Client: How does an antibody grip a site where greasy side chains lie among charges and bare, glycine-rich backbone? The target is the ubiquitin-related modifier 1 homolog from Paramecium.

Target: MKIIVDFGGGLDICFENKKELTLEFEEQQIKMTDLITRLKTLCNPKKLDFFYTQQLRPGILVLINDADWELEDKEEAQLQHNDRVSFISTLHGG

Starting Fv: VH: EVQLQQSGPELVKPGASVKISCKASGYSLTYSIINWVKQSPEKSLEWIGEMITLIRSTTYNQNFKAKATLTVDQSSSTAYMQLKSLTSEDSAVYYCARRGFRGSGDEDDDKEVWGTGTTVTVSS VL: DIQMTQSPASLSASVGATVTITCRTSENIGERLAWYQQRQGKSPQLLVYAADYLEDGVPSRFSGSGSGTQYSLKINSLQSEDVARYYCQHTYYIPFTFGGGTQLEIK

Backbone model:
């Protein structure tokens, strides 16, 4: 399956300054937590705490197809082929 | 190309309210994070709060929670801040600032743009 | 609230000089620090975010550095157009407080 991921609010600094990634998974469905785990492995280790420590960094807005992930069961949200997931730092300056 | 035009100066009496506008030209505010800042001689720059326009989420500095109300009108691409119960300590220049979080790969969408500023003067 | 202490409060330097403005924070802010320039009569403009990332369109003679509680803005090859007031701001947790500013003049 394919998931489109985009970054806003400066989070692209954690991912080689890329504002969008397309990630491939062998599974036909994955959870949000599986996507986050993949992103942690792709994140620049020196900038990881801008993205994740014990949880996603407070102040990161997560959207699944433009809907707040809290409406989709957050970490347990089921993702489907061609879903767009956005990670947006709402904290000014990174 | 991207500009934020703020409403003009306000001269008001104590106890009044004002509503400051912040209008985007050349783009929509749908995918925007809008911050508001107060600049005064006594306290320099103070962050007031932010609005995430897509979901109309607001976060306030506790010191301004009883003073300021942030809103947005998506159809007119205009953000607003209402200040109430004005006192002389509210006399300042007020700014809006916008950063986008969704673009078609346009680098200008991530660039932070500040409004022109609105001077509020509360007469004694 | 996190206290932001800028130094110096003002400085004067010749065109072509290198200057450094510092920002000390009352607690570790994990490099969530921005630098702003405000020319007289104008709105602030973002120069640097995340301590050392330059905003698009900002001249490369500007650079940021620091970590923990100590941060710096450096201006190489000072230009007359750099006359302004410079502010640091943290974005670690609300409220996002600013430093008191540093006035830069050309002598």
């Amino acid at each position: 399956m394919k998931i489109i991921v985009d970054f806003g609010g400066g989070l692209d600094i954690c991912f080689e300054n890329k504002k969008e990634l397309t990630l491939e998974f062998e599974e036909q469905q994955i959870k949000m937590t599986d996507l986050i785990t993949r992103l942690k492995t792709l994140c620049n280790p020196k900038k990881l705490d801008f993205f994740y420590t014990q949880q996603l960094r407070p102040g990161i807005l997560v959207l699944i197809n433009d809907a707040d992930w809290e409406l989709e069961d957050k970490e347990e949200a089921q993702l489907q082929h061609n879903d767009r997931v956005s990670f947006i730092s709402t904290l000014h300056g990174g | 190309e991207v500009q934020l035009q703020q409403s003009g100066p306000e001269l008001v009496k104590p106890g009044a309210s004002v509503k400051i506008s912040c209008k985007a030209s050349g783009y929509s505010l749908t995918y925007s994070i809008i911050n508001w800042v107060k600049q005064s001689p006594e306290k320099s720059l103070e962050w007031i709060g932010e609005m995430i326009t897509l979901i109309r989420s607001t976060t306030y500095n506790q010191n301004f929670k009883a003073k300021a109300t942030l809103t947005v009108d998506q159809s007119s691409s205009t953000a607003y801040m209402q200040l109430k119960s004005l006192t002389s300590e509210d006399s300042a220049v007020y700014y809006c600032a916008r950063r986008g979080f969704r673009g078609s790969g346009d680098e200008d969408d991530d660039k932070e743009v500040w409004g022109t500023g609105t001077t509020v003067t509360v007469s004694s | 609230d996190i206290q932001m202490t800028q130094s110096p409060a003002s400085l004067s330097a010749s065109v072509g000089a290198t200057v450094t403005i510092t920002c000390r924070t009352s607690e570790n802010i994990g490099e969530r620090l921005a630098w702003y320039q405000q020319r007289q009569g104008k709105s602030p403009q973002l120069l640097v975010y995340a301590a050392d990332y330059l905003e698009d369109g900002v001249p490369s003679r500007f650079s940021g550095s620091g970590s923990g509680t100590q941060y710096s803005l450096k201006i190489n090859s000072l230009q007359s157009e750099d006359v302004a007031r410079y502010y640091c701001q943290h974005t670690y947790y609300i409220p996002f407080t600013f430093g008191g500013g540093t006035q830069l003049e050309i002598k």

Consultant: It has to cover the nonpolar patches without stranding polar groups. All the structures and binding changes here are computed, not measured. Numbering runs sequentially along each chain.

Client: The first trial is VH F101G, in CDR-H3, where the phenylalanine packs against target I88. Is it worth pursuing?

Consultant: No, it is predicted to bind far worse, and no reliable pose emerges. Glycine probably leaves a hydrophobic patch on the target's strands uncovered.

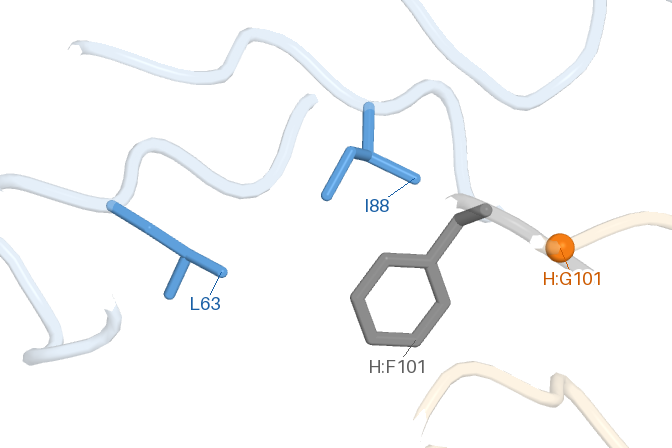
VH F101G laid onto the earlier pose near target L63 and I88, with the old side chain gray, the new residue orange and target residues blue. In every panel, a dashed line is a polar contact in that particular model; a bond that most other predictions lack is treated as absent in the text.

Client: VH L54, in CDR-H2, only grazes target L63 and D66. Summarise the consequence of L54F.

Consultant: Sharply reduced predicted binding, again without a credible pose. A rigid ring may not fit where leucine does, though such light contacts cannot establish that.

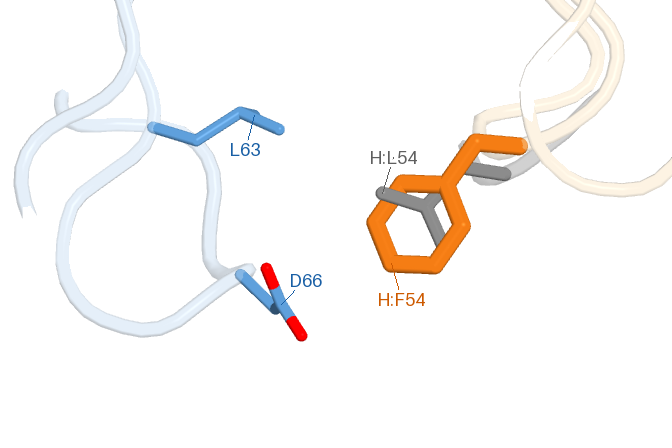
VH L54F beside target L63 and D66.

Client: Framework residue VL Y49 brushes target I13. Does Y49W raise, lower or preserve binding?

Consultant: It preserves it, by prediction. Tryptophan rests against target G10 and I13, so there seems to be room for a larger ring but no reward. Tyrosine stays.

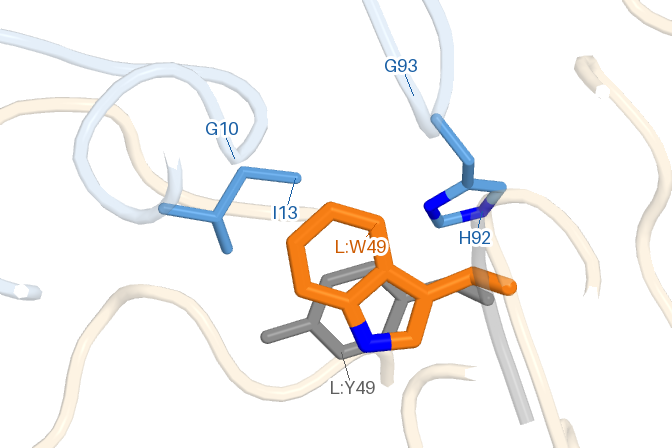
VL Y49W with target G10, I13, H92 and G93.

Client: Next, VL Y49F comes with VH Y31F, whose CDR-H1 tyrosine lies against target D66 and hydrogen-bonds to it. Does the pair help or hurt?

Consultant: Neither, in the model. VH F31 loses the hydrogen bond, VL F49 meets target I13 and G93, and VL D52 gains a salt bridge to target K47. Both hydroxyls may be dispensable, or the effects may cancel. Neither edit is kept.

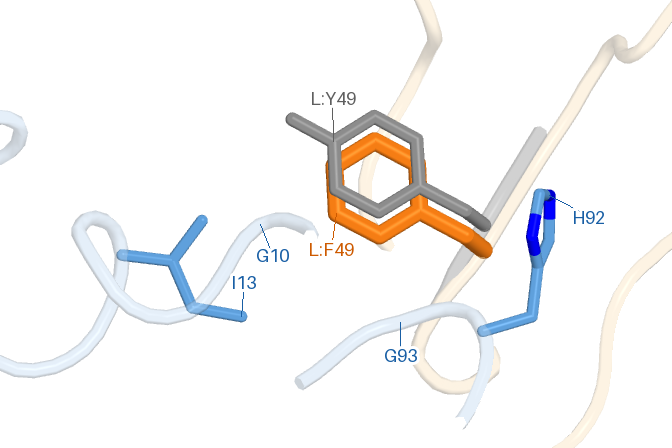
VL Y49F with target G10, I13, H92 and G93.

Client: VL Q89, in CDR-L3, has no lasting contact with the target. Is Q89T likely to reinforce the interaction?

Consultant: No, predicted binding is left about as is. Threonine finds no steady partner either, so the starting sequence remains the best design so far.

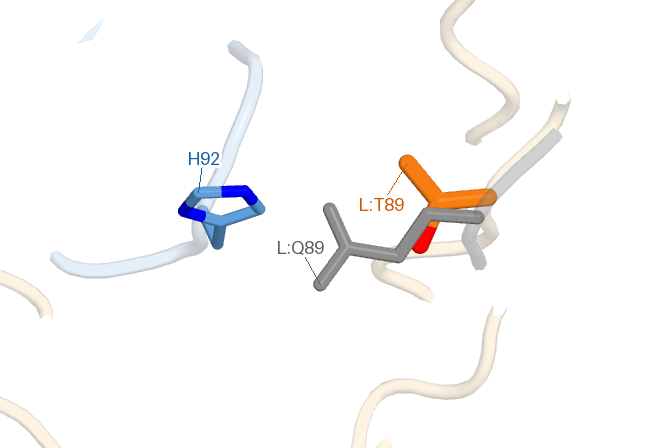
VL Q89T near target H92.

Client: VH I52, in CDR-H2, packs against target L61 and T90, while VL Y92, in CDR-L3, skims target R57. Are VH I52V and VL Y92M together worth pursuing?

Consultant: Yes, the pair is predicted to bind better, and both are carried forward. Valine contacts target L61 and I88, and the methionine's backbone hydrogen-bonds to target R57. VH I55 now reaches target L63, and VL L46 and Y49 reach target H92, though VH Y31 loses its hydrogen bond. The Fv may be settling more snugly, but this trial cannot divide the credit.

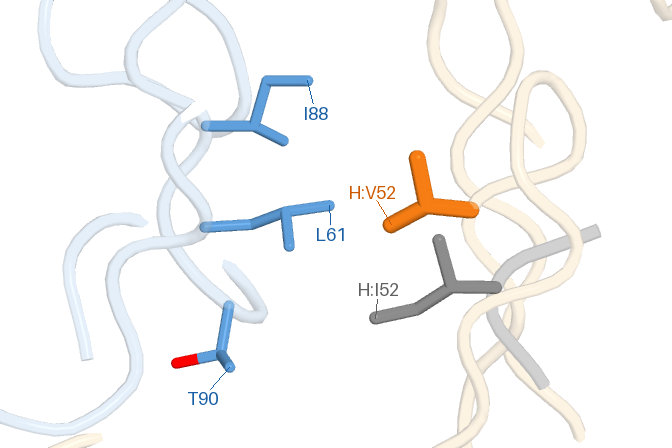
VH I52V with target L61, I88 and T90.

Client: In that design VH F101 still lies on target I88. What is the consequence of F101I?

Consultant: Reduced predicted binding. Isoleucine keeps that contact, but VH I33 and V52 lose target I88, and VH I55 loses target L63. Taken with the glycine result, this suggests the ring's size and shape support the surrounding hydrophobic cluster. Phenylalanine stays.

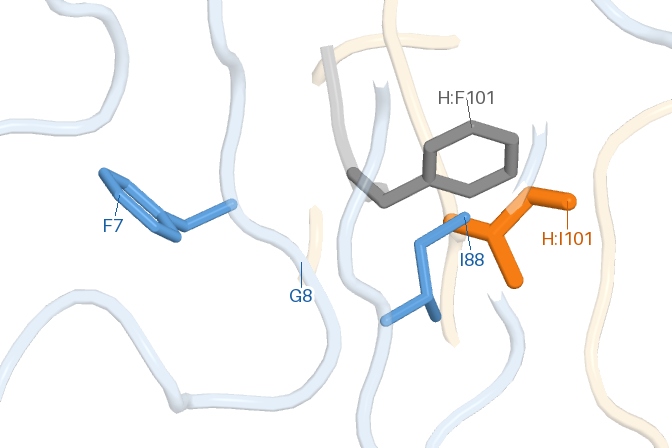
VH F101I with target F7, G8 and I88.

Client: Its CDR-H3 neighbour, VH G100, makes no steady target contact. Indicate what G100N does to binding.

Consultant: It raises predicted binding, giving the best design so far. Contacts do not explain this: asparagine has no steady target partner, and VH R99 even comes near the like charge of target K19. Replacing glycine might stiffen the loop.

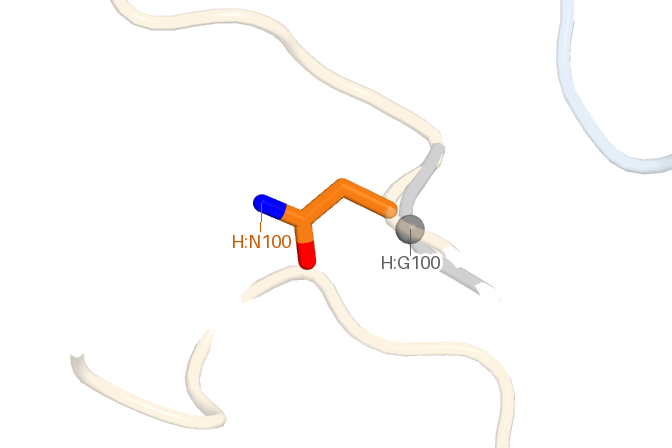
VH G100N, with no target residue close enough to draw.

Client: VL M92 bonds to target R57 through its backbone. Does M92Y, restoring tyrosine, help or hurt?

Consultant: Neither, according to the prediction. Tyrosine keeps the backbone bond and also leans on target R57. Methionine is retained, but its apparent interchangeability points to VH I52V as the likelier source of the earlier paired gain.

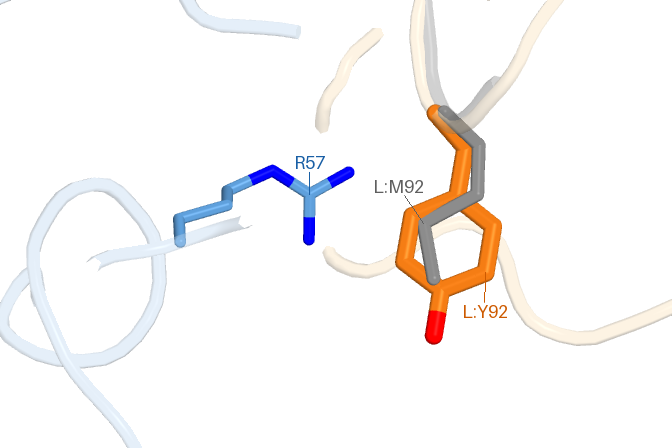
VL M92Y beside target R57.

Client: VL R32, in CDR-L1, forms a salt bridge and a hydrogen bond with target D49, and packs against target F50 and the likewise positive R57. Is R32T likely to reinforce the interaction?

Consultant: Yes, it is predicted to, and this becomes the best design so far. Threonine keeps only target F50. VH R99 leaves target K19 and hydrogen-bonds to target H92, which VH E112 releases. VH N35 meets target G94, while VH V52 loses target I88. Relief of charge repulsion and a reseated target tail plausibly outweigh the lost salt bridge.

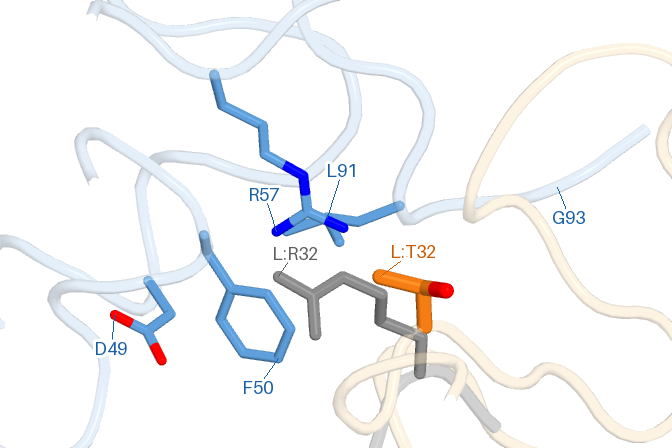
VL R32T with target D49, F50, R57, L91 and G93.

Client: VL F96, in CDR-L3, sits against target T90. Is F96S worth pursuing?

Consultant: No, it is expected to bind much worse. Serine makes no lasting contact and the pose shifts. Despite new bonds to target K47, VH N35 and VL Y36 lose target G94, and VL E31 loses target F50. The ring probably helps hold the target's tail in place, so it stays.

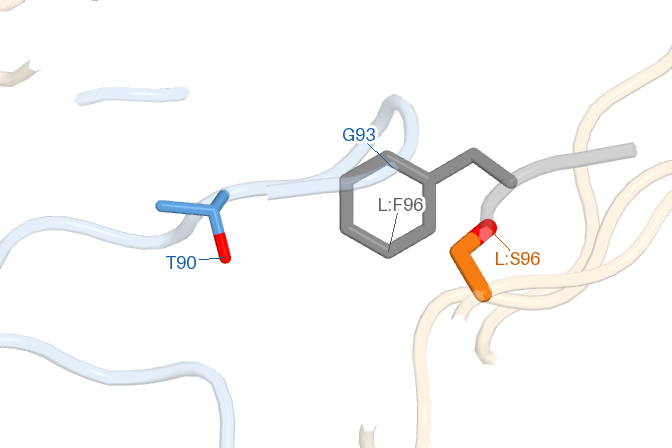
VL F96S with target T90 and G93.

Client: VL Y53, in CDR-L2, packs against target I13 and K47. Summarise the effect of Y53F.

Consultant: Essentially unaltered predicted binding. Phenylalanine keeps both contacts, so the hydroxyl appears to add little. The edit is not adopted.

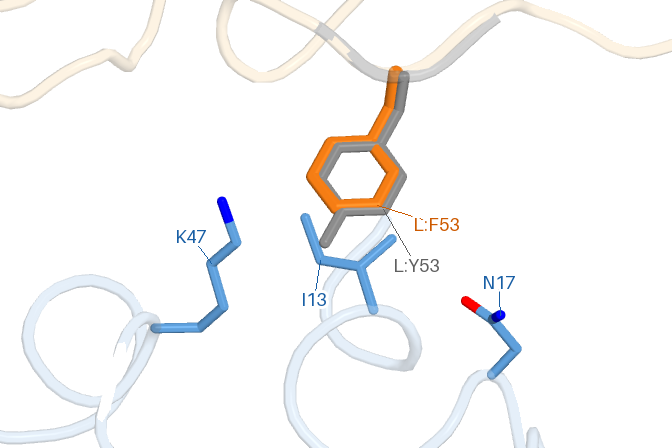
VL Y53F with target I13, N17 and K47.

Client: VL Y49 now contacts target I13, L91 and H92. Does Y49H raise, lower or preserve binding?

Consultant: It lowers predicted binding steeply and is discarded. Histidine trades those partners for target G93. Some contacts appear elsewhere, but VH N35, VL Y36 and VL Q89 all lose target G94. Since tryptophan and phenylalanine were tolerated earlier, this ring is probably too small and polar.

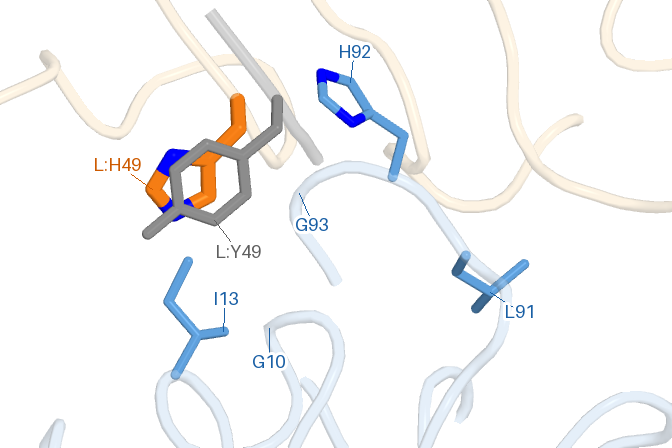
VL Y49H with target G10, I13, L91, H92 and G93.

Client: Back at VL Y53, lying on target I13 and K47, does Y53Q help or hurt?

Consultant: It hurts badly in the prediction, so tyrosine remains. Glutamine hardly reaches either residue. Unlike tyrosine or phenylalanine, it offers no broad face for the isoleucine and the lysine's carbon chain, which likely explains the loss.

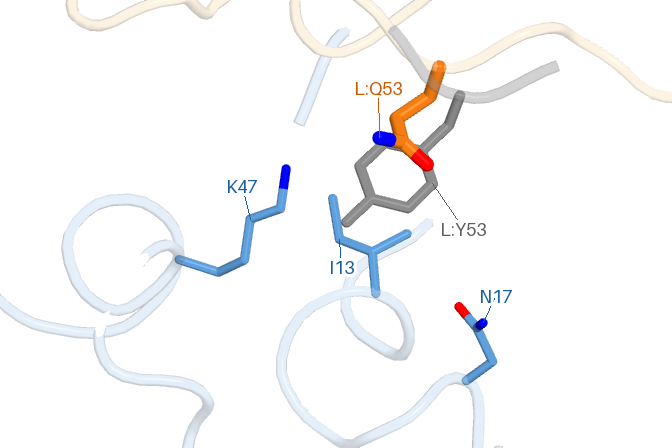
VL Y53Q with target I13, N17 and K47.

Client: And VL Y49F alone, where tyrosine contacts target I13, L91 and H92? Is the interaction likely to be reinforced?

Consultant: No, the model leaves it much as it is, and the edit is not kept. Phenylalanine preserves those contacts, suggesting that the ring matters more than its hydroxyl.

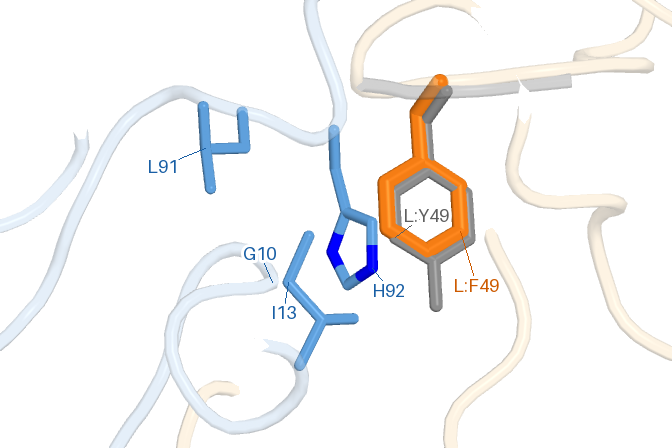
VL Y49F with target G10, I13, L91 and H92.

Client: Which design is best overall?

Consultant: The one carrying VH I52V, VH G100N, VL Y92M and VL R32T. It is predicted to bind far better than the start, with a confidently modelled interface.

Final Fv: VH: EVQLQQSGPELVKPGASVKISCKASGYSLTYSIINWVKQSPEKSLEWIGEMVTLIRSTTYNQNFKAKATLTVDQSSSTAYMQLKSLTSEDSAVYYCARRNFRGSGDEDDDKEVWGTGTTVTVSS VL: DIQMTQSPASLSASVGATVTITCRTSENIGETLAWYQQRQGKSPQLLVYAADYLEDGVPSRFSGSGSGTQYSLKINSLQSEDVARYYCQHTMYIPFTFGGGTQLEIK

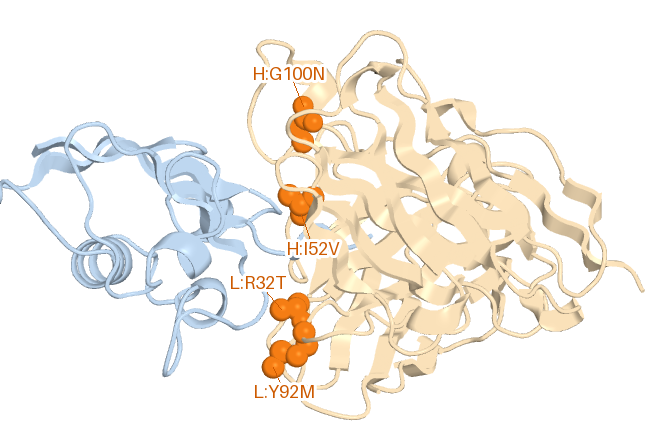
The final complex, with the target pale blue, the binder pale orange and side chains that differ from the start as orange spheres.

Client: So what does this target want from a binder?

Consultant: The predictions favor hydrophobic cover for target L61, L63 and I88, from phenylalanine at VH 101 with aliphatic VH I33, V52 and I55 around it. They favor a six-membered aromatic ring at VL 49 and 53 over target I13, with hydroxyls optional and tryptophan tolerated at VL 49 in the starting design. Phenylalanine at VL 96 supports target T90.

The target's tail takes hydrogen bonds from VH R99 and VL Y36, Q89 and T91. VH R102 pairs with target D6 and D66, though no trial tests it. The predictions also prefer threonine to arginine at VL 32, beside target F50 and R57, and asparagine to glycine at VH 100.

They argue against shrinking VH F101, putting phenylalanine at VH 54, or replacing the aromatics at VL 49, 53 and 96 with smaller polar side chains.